The starting design was an antibody Fv set against the RGS domain of the developmental regulator flbA from Emericella nidulans. Its light chain lay on a helical surface, and its heavy chain met an adjacent acidic stretch.

Target sequence: SNNARLNHILQDPALRLLFREFLRFSLCEENLSFYIDVSEFTTQYHKFDKVGHFKKPDAVRETLAAAYGLYNAFLAPGSPCELNIDHALRNSLASRMTKAVGDDDSMLKSLQEVVQLFEMAQTSVFKLMSSDSVPKFLRDPKYSAI

Starting design: VH: QVQLQESGPGLVKPSETLSLTCTVSGFSISGRSWHWVRQAPGKGLEWLGVIDKYRDTTYNTPFTSRLTISVDTSKNQFSLKLSSVTAADTAVYYCARLNSDNSFHWGQGTLVTVSS VL: EIVLTQSPDFQSVTPKEKVTITCRASQSVSFFFHWYQQKPDQSPKLLIKHVNQLDSGIPSRFSGSGSGTDFTLTINSLEAEDAATYYCQQYLKTPFTFGQGTKLEIK

Predicted complex (target, then binder):
């Protein structure tokens, strides 16, 4: 399936580099950049959550700051790498990022919700790349020998 | 409605321990973070440390060896002890609650002078 | 430790003038940033929370802006009661830190 092909491309550093080059020519490189950056963010979040690191309020605030960095890079109006994603999902993230302040318990709940929203956006971007970019990449003569 | 009142000796001799208590009224001390901040005369604000709802403490680096913050829930109070004081520890000491917007709700402040 | 550096340290101002105070953080504090006002013999008072949100009861002549490392407090038309010392504060991580203060005097 194209989902399986995309997973294979993302797991292989050499294929991922070629795929990024293809996306750059297609003016869709931000989709891959977002996917990778969200993966790094959510991987770190889940590691911290698993070891109980979020009992420390500093960890919660610093992780929210990282989430805000992703929002500013990819989702905020006029951002340098602004994605074209579902309007409802964009609005949910915007709402959560502007309201991500509160006491330590509120901030942890906000962080959990923001992570879920980024995972949803990542899934949406994965499906877009799988359905549109992967078939074009595999058919492109420059890359089809792979 | 929430009031924080610092109490303790206003004069402390060098090398002794500065001891202050913050009495909290109108609010239960459990479930929140409680902070100490000081301000030397004519100088800026200096955060000293916090005791969180799990009773874990975090102290500002210069104070890690000298500062103890503790809570007495039965009296609805939290305390500061600063050992081996010098004239540099002369300041107005504020206790503070961390509000839900992460701003401080400040006590009135109490001046502590370190002098022979 | 995150160091906050305010500018200027002092400013003598005429009523109705515009005042700008800046605060620079040694590393990004994102939006975890407040401004406090302190009048003589008083505890600090929250003025602007989360970079740009006026606290309840604060006059609209006060505004905040900035992000990350560079923050600005603006008083659009200074009033006599605005004579005070202003502190920026980060609350991204402990130790929480304040700027060194900016004292505003009238005249």
């Amino acid at each position: 399936s194209n989902n399986a092909r995309l997973n294979h491309i993302l797991q292989d550093p050499a294929l991922r580099l070629l795929f990024r080059e293809f996306l750059r020519f297609s003016l869709c490189e931000e989709n891959l950049s977002f996917y990778i950056d969200v993966s790094e963010f959510t991987t770190q979040y889940h590691k911290f959550d698993k070891v109980g690191h979020f009992k420390k309020p500093d960890a919660v605030r610093e992780t929210l700051a990282a989430a805000y960095g992703l929002y500013n890079a990819f989702l905020a109006p006029g951002s340098p790498c602004e994605l074209n994603i579902d309007h409802a999902l964009r609005n949910s993230l915007a709402s959560r990022m502007t309201k991500a302040v509160g006491d330590d318990d509120s901030m942890l709940k906000s962080l959990q919700e923001v992570v879920q929203l980024f995972e949803m956006a990542q899934t949406s971007v994965f499906k877009l790349m799988s359905s549109d970019s992967v078939p074009k990449f595999l058919r492109d003569p420059k890359y089809s020998a792979i | 409605q929430v009031q924080l009142q610092e109490s303790g000796p206003g004069l402390v001799k060098p090398s002794e321990t500065l001891s202050l208590t913050c009495t909290v009224s109108g609010f239960s001390i459990s479930g929140r973070s409680w902070h100490w901040v000081r301000q030397a005369p004519g100088k800026g604000l200096e955060w000293l440390g916090v005791i969180d709802k799990y009773r874990d403490t975090t102290y500002n680096t210069p104070f890690t060896s000298r500062l103890t913050i503790s809570v007495d829930t039965s009296k609805n109070q939290f305390s500061l002890k600063l050992s081996s004081v010098t004239a540099a520890d002369t300041a107005v000491y504020y206790c503070a609650r961390l509000n839900s917007d992460n701003s401080f709700h400040w006590g009135q402040g109490t001046l502590v002078t370190v002098s022979s | 430790e995150i160091v906050l550096t305010q500018s200027p340290d002092f400013q003598s101002v005429t009523p109705k003038e515009k005042v700008t105070i800046t605060c620079r953080a040694s590393q990004s504090v994102s939006f975890f940033f407040h401004w406090y006002q302190q009048k003589p013999d008083q505890s600090p008072k929250l003025l602007i929370k989360h970079v740009n949100q006026l606290d309840s009861g604060i006059p609209s002549r006060f505004s905040g802006s900035g992000s990350g490392t560079d923050f600005t407090l603006t008083i659009n038309s200074l009033e006599a009661e605005d004579a005070a010392t202003y502190y920026c504060q980060q609350y991204l991580k402990t130790p929480f830190t304040f700027g060194q203060g900016t004292k505003l005097e009238i005249k």

All structures were modelled, and effects on binding were predicted from them rather than measured. Numbering is sequential along each chain. H: and L: mark the binder's heavy and light chains, and target residues have no prefix.

CDR-L3 gripped D58, R61 and E62, while CDR-L1 covered a more hydrophobic patch including L64, A65, Y68 and V101. CDR-H3 hydrogen-bonded to the backbone of G102 and D103, and H:K53 formed a salt bridge with D105. Each new design was made from the best so far, called the working design.

## Design 1: H:Y54, L:F31 and L:T94

H:Y54->Q, L:F31->G and L:T94->Y were made together. The tyrosine had grazed K55, the phenylalanine had rested on Y68, A100 and V101, and the threonine had hydrogen-bonded to D58 through both backbone and side chain. The result was expected to be a far weaker binder. It could not be placed reliably on the target, so lost packing and crowding at D58 were only plausible explanations.

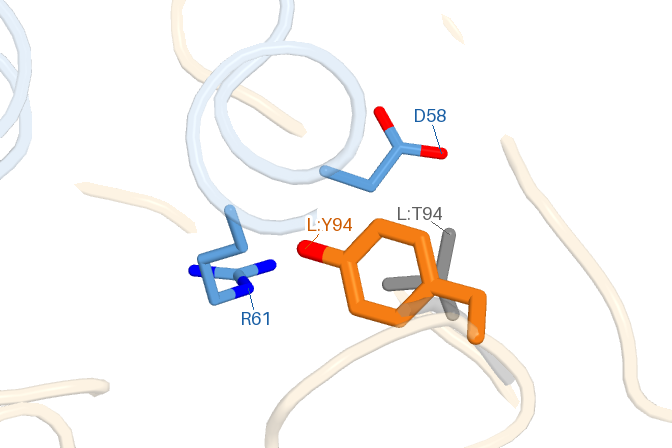
L:T94->Y beside D58 and R61, with the old side chain gray, the new one orange and target residues blue. In every panel, a dashed line is a polar contact in that particular model; the discussion ignores those that don't recur across predictions.

## Design 2: L:L92

L:L92->D replaced a leucine that lay against R61 and E62 and hydrogen-bonded to R61 through its backbone. This was predicted to weaken binding severely, and no dependable pose emerged. Aspartate probably gave up nonpolar packing while bringing a negative charge close to E62.

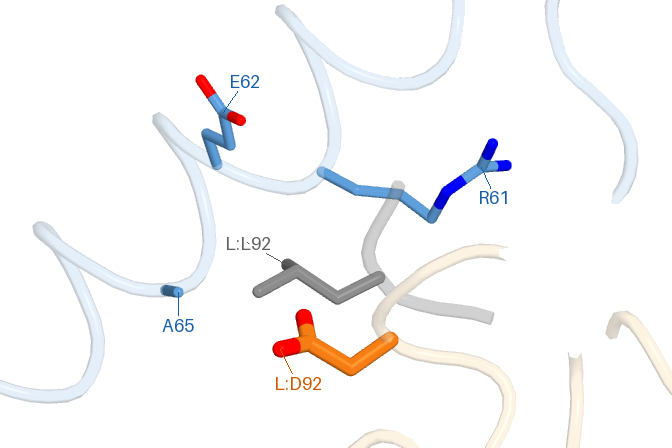
L:L92->D with R61, E62 and A65.

## Design 3: L:F31, L:L92 and L:T94

L:F31->M, L:L92->Y and L:T94->K altered the residues on the Y68 patch, on R61 and E62, and on D58, respectively. Together they were predicted to be very harmful. The pose shifted: methionine kept only Y68, tyrosine kept only R61, and lysine left D58 for D104 and the G102 backbone. New heavy-chain packing on D105 apparently could not compensate for the disrupted light-chain grip.

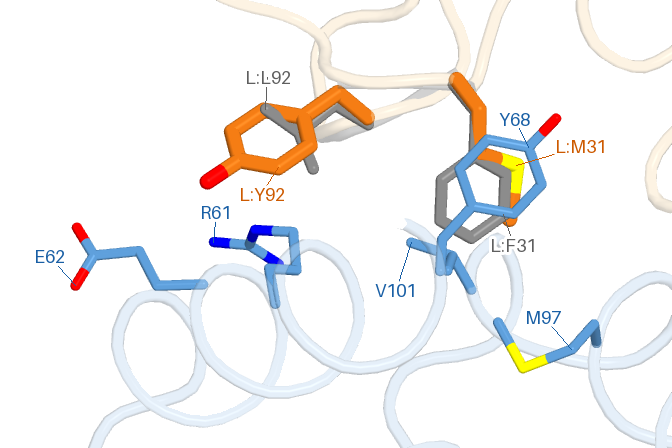
L:L92->Y and L:F31->M near R61, E62, Y68 and V101, with the old binder laid onto the new pose.

## Design 4: H:N102

H:N102->K changed an asparagine that hydrogen-bonded to the G102 backbone. A weaker binder was expected. Lysine kept that bond and added a salt bridge to D104, but H:S100 traded its backbone pairing with D103 for a different hydrogen bond, and L:F31 lost A100. Fitting the longer side chain may have cost more than the charge pair returned.

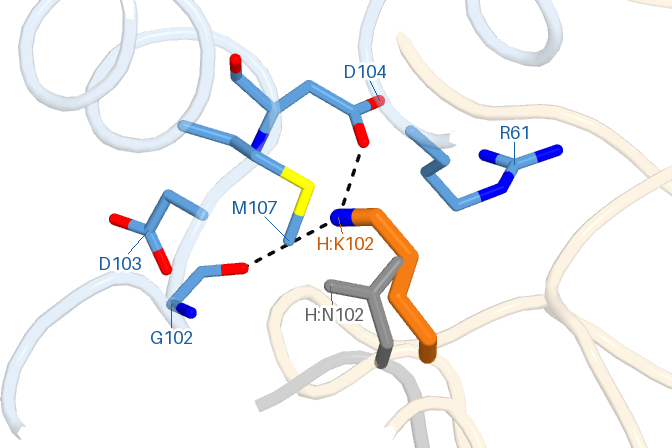
H:N102->K among G102, D103 and D104.

## Design 5: H:S100

H:S100->R replaced a serine that sat against D103 and paired with it backbone to backbone. The mutation was predicted to weaken binding. Arginine preserved those interactions and added a salt bridge to D103, so the contacts did not explain the decline.

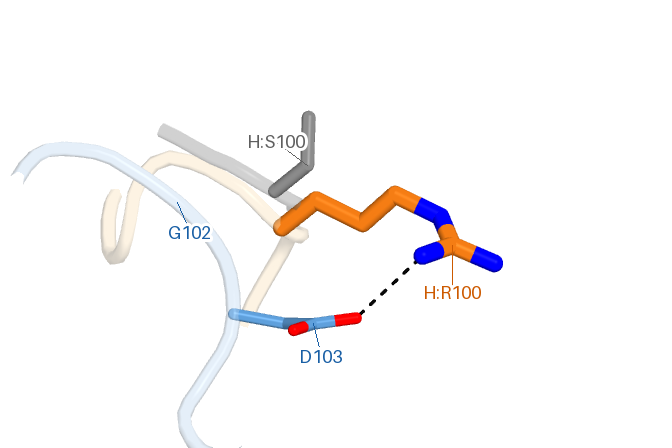
H:S100->R beside G102 and D103.

## Design 6: H:S100

H:S100->D put the opposite charge on the same partner of D103. It was predicted to be harmless, though without benefit, and serine stayed. The backbone bond survived despite the neighboring like charges, and V101 exchanged its contact with L:H50 for H:N102 and L:F32. Such adjustments may have offset any repulsion.

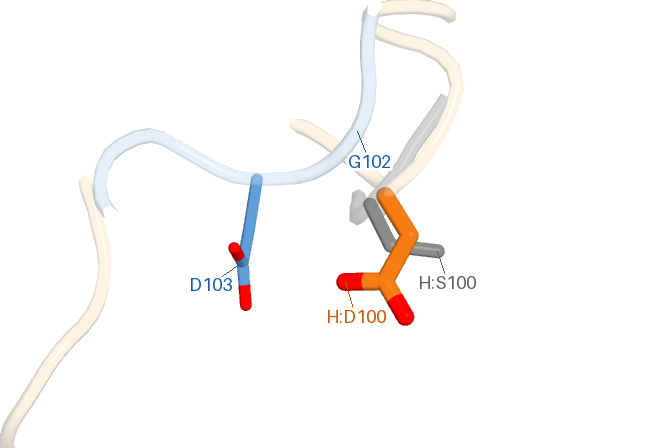
H:S100->D beside G102 and D103.

## Design 7: L:F31 and L:K93

L:F31->V shrank the residue on Y68, A100 and V101, while L:K93->R replaced a lysine that touched D58 and formed a salt bridge with E62. The pair was predicted to strengthen binding and entered the working design. Valine touched only Y68, and arginine kept the lysine's partners. Its broad guanidinium group may have suited the acidic site better, although this design alone could not separate the mutations.

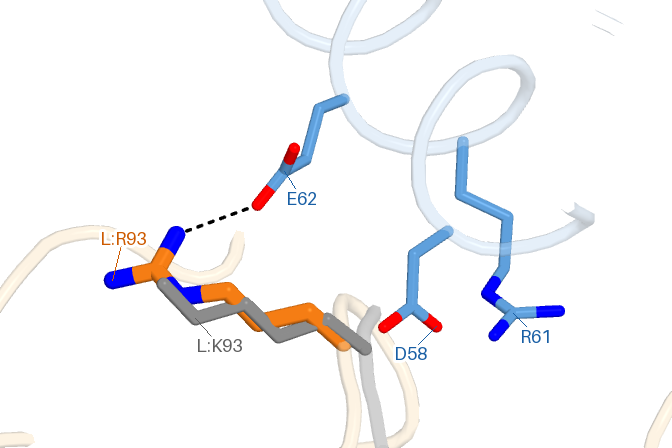
L:K93->R with D58, R61 and E62.

## Design 8: H:D101, L:F32 and L:T94

H:D101->T, L:F32->W and L:T94->H changed a residue grazing G102, a ring nestled among R61, L64, A65, Y68 and V101, and the threonine bonded to D58. Predicted binding fell sharply. Tryptophan reached M107 and the R61 backbone but left A65, Y68 and V101, while histidine kept only the backbone bond to D58. The H:K53 salt bridge also disappeared. The larger side chains probably fitted their sites poorly.

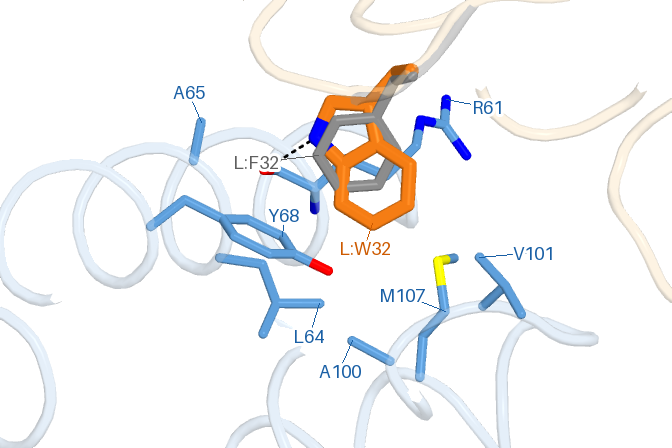
L:F32->W among R61, L64, A65, Y68, V101 and M107.

## Design 9: L:Y91

L:Y91->Q removed a ring that leaned on R61, at a position whose backbone also bonded to that arginine. Binding was predicted to stay about the same, and tyrosine was retained. The bond persisted without the packing, H:D52 gained a salt bridge to K56, and L:F32 lost A65. The backbone seemed to matter more here than the ring.

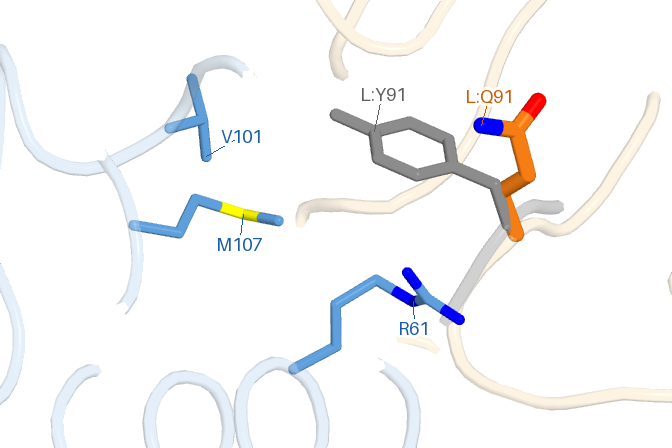
L:Y91->Q with R61, V101 and M107.

## Design 10: H:N102

H:N102->G removed the side chain that bonded to the G102 backbone. The mutation was predicted to be slightly helpful and was carried forward. Glycine only brushed G102 and D103, so no new contact explained the gain. Taken with the lysine result, it suggested that a small or flexible residue sat more easily here.

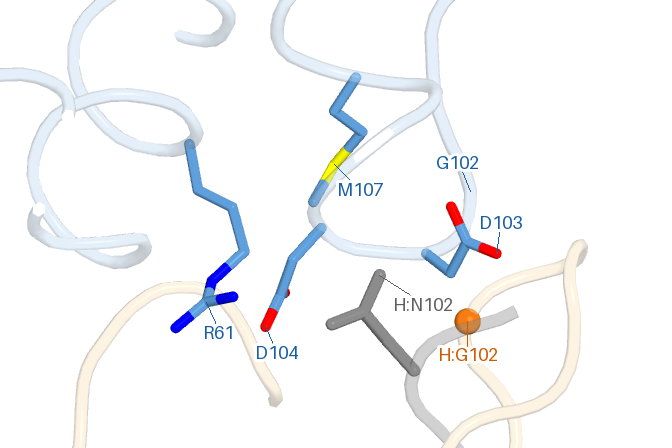
H:N102->G near G102, D103 and D104.

## Design 11: H:Y54 and L:V31

H:Y54->S removed a ring now resting on K55, and L:V31->F restored the original residue against Y68. This design was expected to be a weaker binder. Serine made no lasting contact, and although phenylalanine added A100, its neighbor L:F32 lost L64 and V101. Either loss of packing could have contributed.

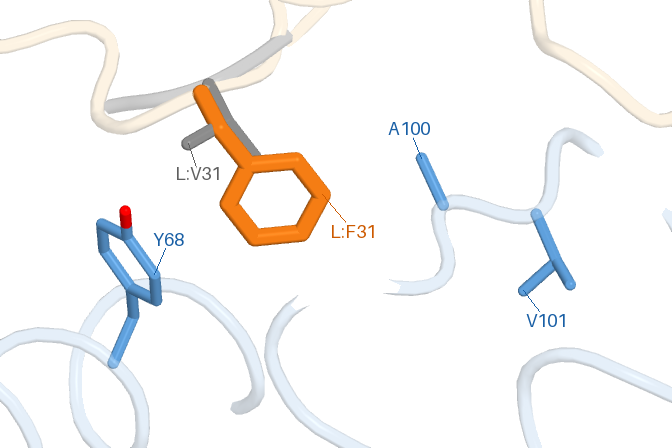
L:V31->F with Y68, A100 and V101.

## Design 12: H:S28 and H:L98

H:S28->P changed a residue with no stable target contact, and H:L98->I one that skimmed D103 and D104. The pair was predicted to be neutral and was not kept. Proline found no partner, isoleucine settled against D103, and L:V31 and L:Y91 reached V101 and G102, respectively. These additions apparently counted for little.

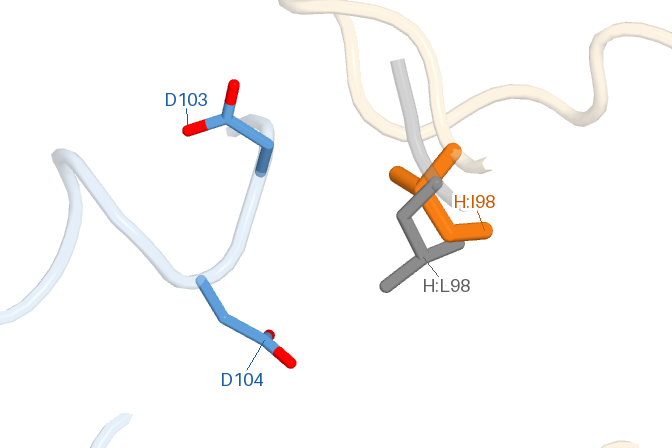
H:L98->I beside D103 and D104.

## Design 13: L:Y91

L:Y91->Q again removed the ring on R61, now with H:G102 present. No appreciable change in binding was predicted, and the working design stood. As before, the backbone bond held and L:F32 lost A65, reinforcing the inference that the tyrosine ring was dispensable.

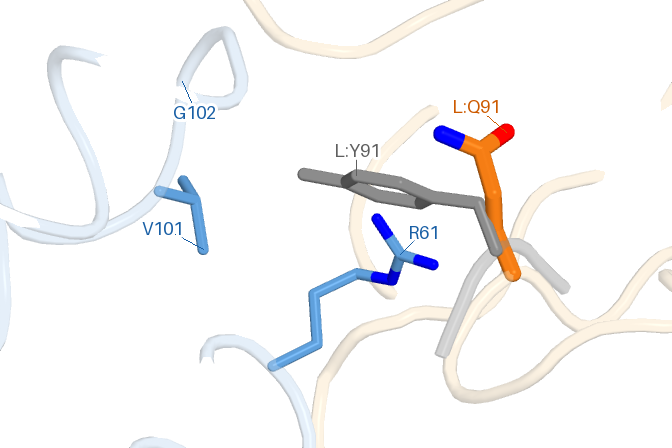
L:Y91->Q with R61, V101 and G102.

## Design 14: L:V31

L:V31->F, this time alone, enlarged the residue on Y68. The reversion was predicted to be harmless but no improvement, so valine stayed. Phenylalanine gained V101 as L:F32 lost it, perhaps an even exchange, and H:S100 moved its backbone pairing from D103 to V101 and G102. This pointed to H:Y54->S as the liability in design 11 and, less directly, to L:K93->R as the benefit in design 7.

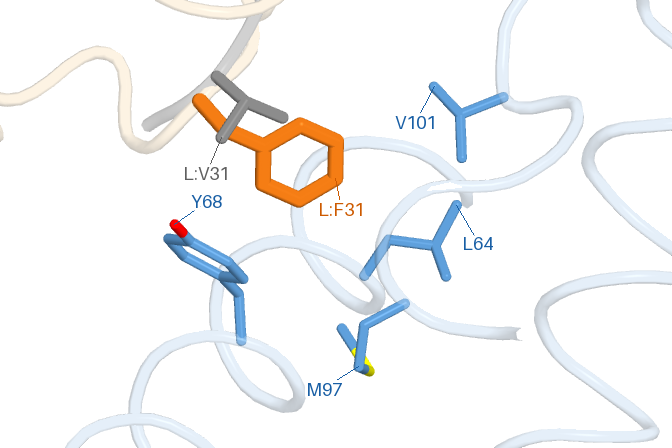
L:V31->F among L64, Y68, M97 and V101.

## Design 15: H:D56, H:S100 and L:F32

H:D56->W, H:S100->R and L:F32->W replaced a residue without a steady partner, the backbone partner of D103, and the ring among R61, L64, A65, V101 and M107. A much weaker binder was expected. H:W56 stayed unengaged, arginine formed a salt bridge with D103, and L:W32 added Y68. The contacts offered no explanation, but the latter two mutations had each appeared in an earlier unfavorable design.

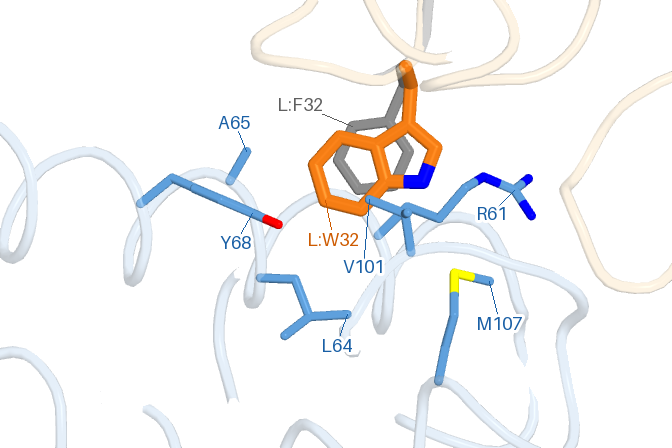
L:F32->W surrounded by R61, L64, A65, Y68, V101 and M107.

## Design 16: H:D52, H:Y54 and H:S100

H:D52->Y, H:Y54->D and H:S100->K came together. The aspartate had lacked a stable contact, the tyrosine had rested on K55, and the serine had paired with the D103 backbone. The combination was predicted to strengthen binding slightly and became the working design. H:Y52 lay against P57, H:D54 had no steady partner, and lysine only grazed D104, D105 and M107. Aromatic rings pack well on proline, which may have outweighed the losses, but no mutation was tested alone.

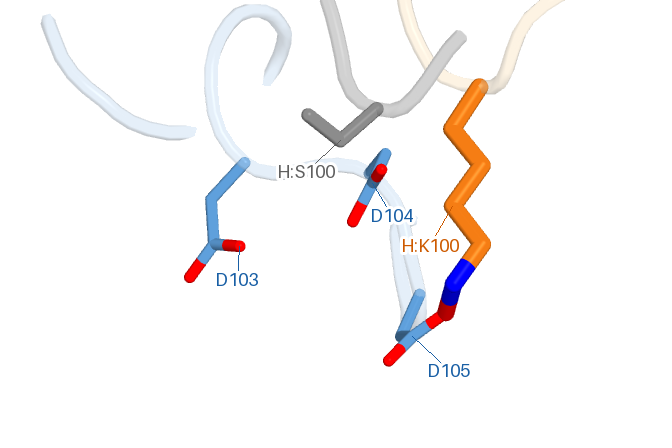
H:S100->K near D103, D104 and D105.

## Design 17: H:N99

H:N99->T altered a CDR-H3 residue with no consistent target contact. Predicted binding was essentially unchanged, and the mutation was dropped. Threonine lightly touched G102 and D103, while L:R93 lost packing on D58 and E62, apparently at little net cost.

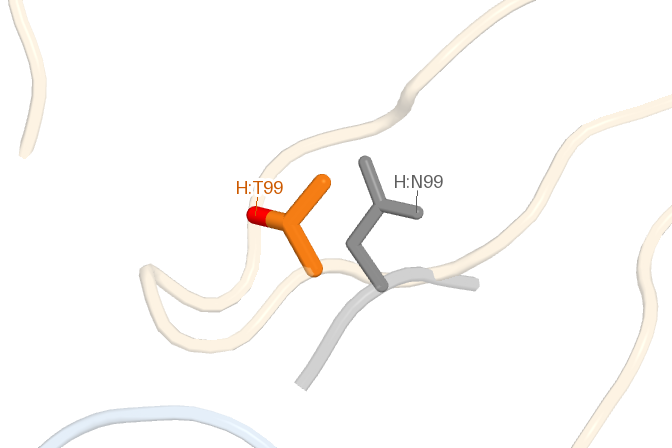
H:N99->T, with no target residue close enough to draw.

## Design 18: L:S30, L:H50 and L:F96

L:S30->I, L:H50->M and L:F96->W changed residues touching A65, V101 and R61, respectively. The set was predicted to be strongly harmful. Each kept its partner, isoleucine added Y68, and the heavy chain gained contacts along D103 to D105. However, L:Y91, L:L92 and L:R93 lost packing on R61, E62 and D58, respectively, suggesting that added bulk had unsettled CDR-L3.

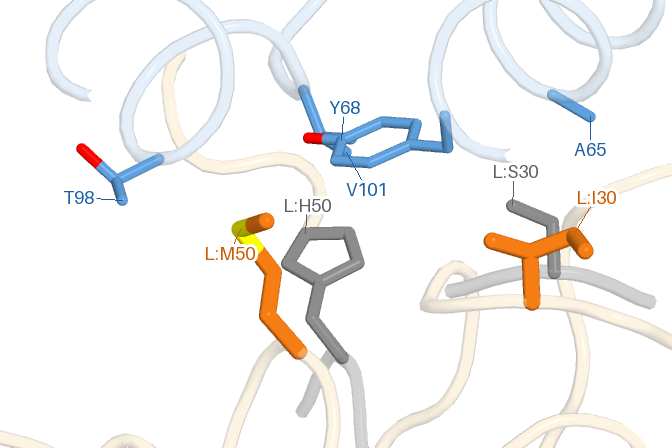
L:S30->I and L:H50->M with A65, Y68, T98 and V101.

## The final design and the target's preferences

Design 16 was the best overall and was expected to be a far stronger binder than the start. It carried H:D52->Y, H:Y54->D, H:S100->K, H:N102->G, L:F31->V and L:K93->R.

Final design: VH: QVQLQESGPGLVKPSETLSLTCTVSGFSISGRSWHWVRQAPGKGLEWLGVIYKDRDTTYNTPFTSRLTISVDTSKNQFSLKLSSVTAADTAVYYCARLNKDGSFHWGQGTLVTVSS VL: EIVLTQSPDFQSVTPKEKVTITCRASQSVSVFFHWYQQKPDQSPKLLIKHVNQLDSGIPSRFSGSGSGTDFTLTINSLEAEDAATYYCQQYLRTPFTFGQGTKLEIK

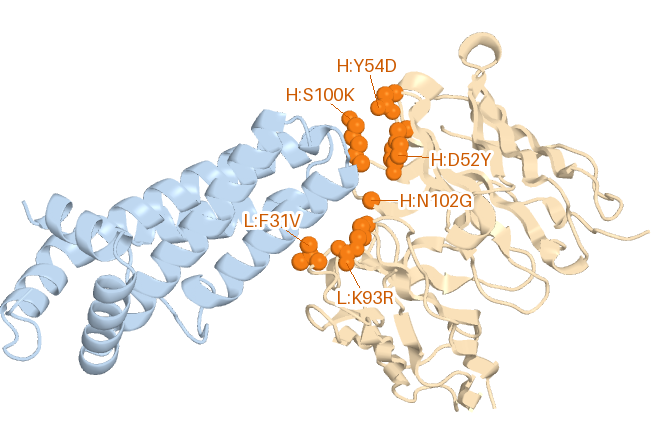
The final complex, with the target pale blue, the binder pale orange and side chains differing from the start as orange spheres.

The predictions favored an interface carried by the light chain. Around D58, R61 and E62, they favored nonpolar L:L92, positively charged L:R93, small hydrogen-bonding L:T94 and aromatic L:F96, while L:Y91 seemed to serve mainly through its backbone. On the hydrophobic patch, L:F32 suited the space between L64, A65, V101 and M107, and either valine or phenylalanine served beside it on Y68. The heavy chain's gains were slight, coming from H:G102 and from the combination that placed H:Y52 on P57.

The predictions disfavored an acid in place of L:L92 and every combination that enlarged L:F32, L:T94 or L:F96. They also gave no reward for lone positive charges added to CDR-H3, even when these formed salt bridges with D103 or D104. Preserving the close fit around R61 appeared to matter more than adding contacts elsewhere.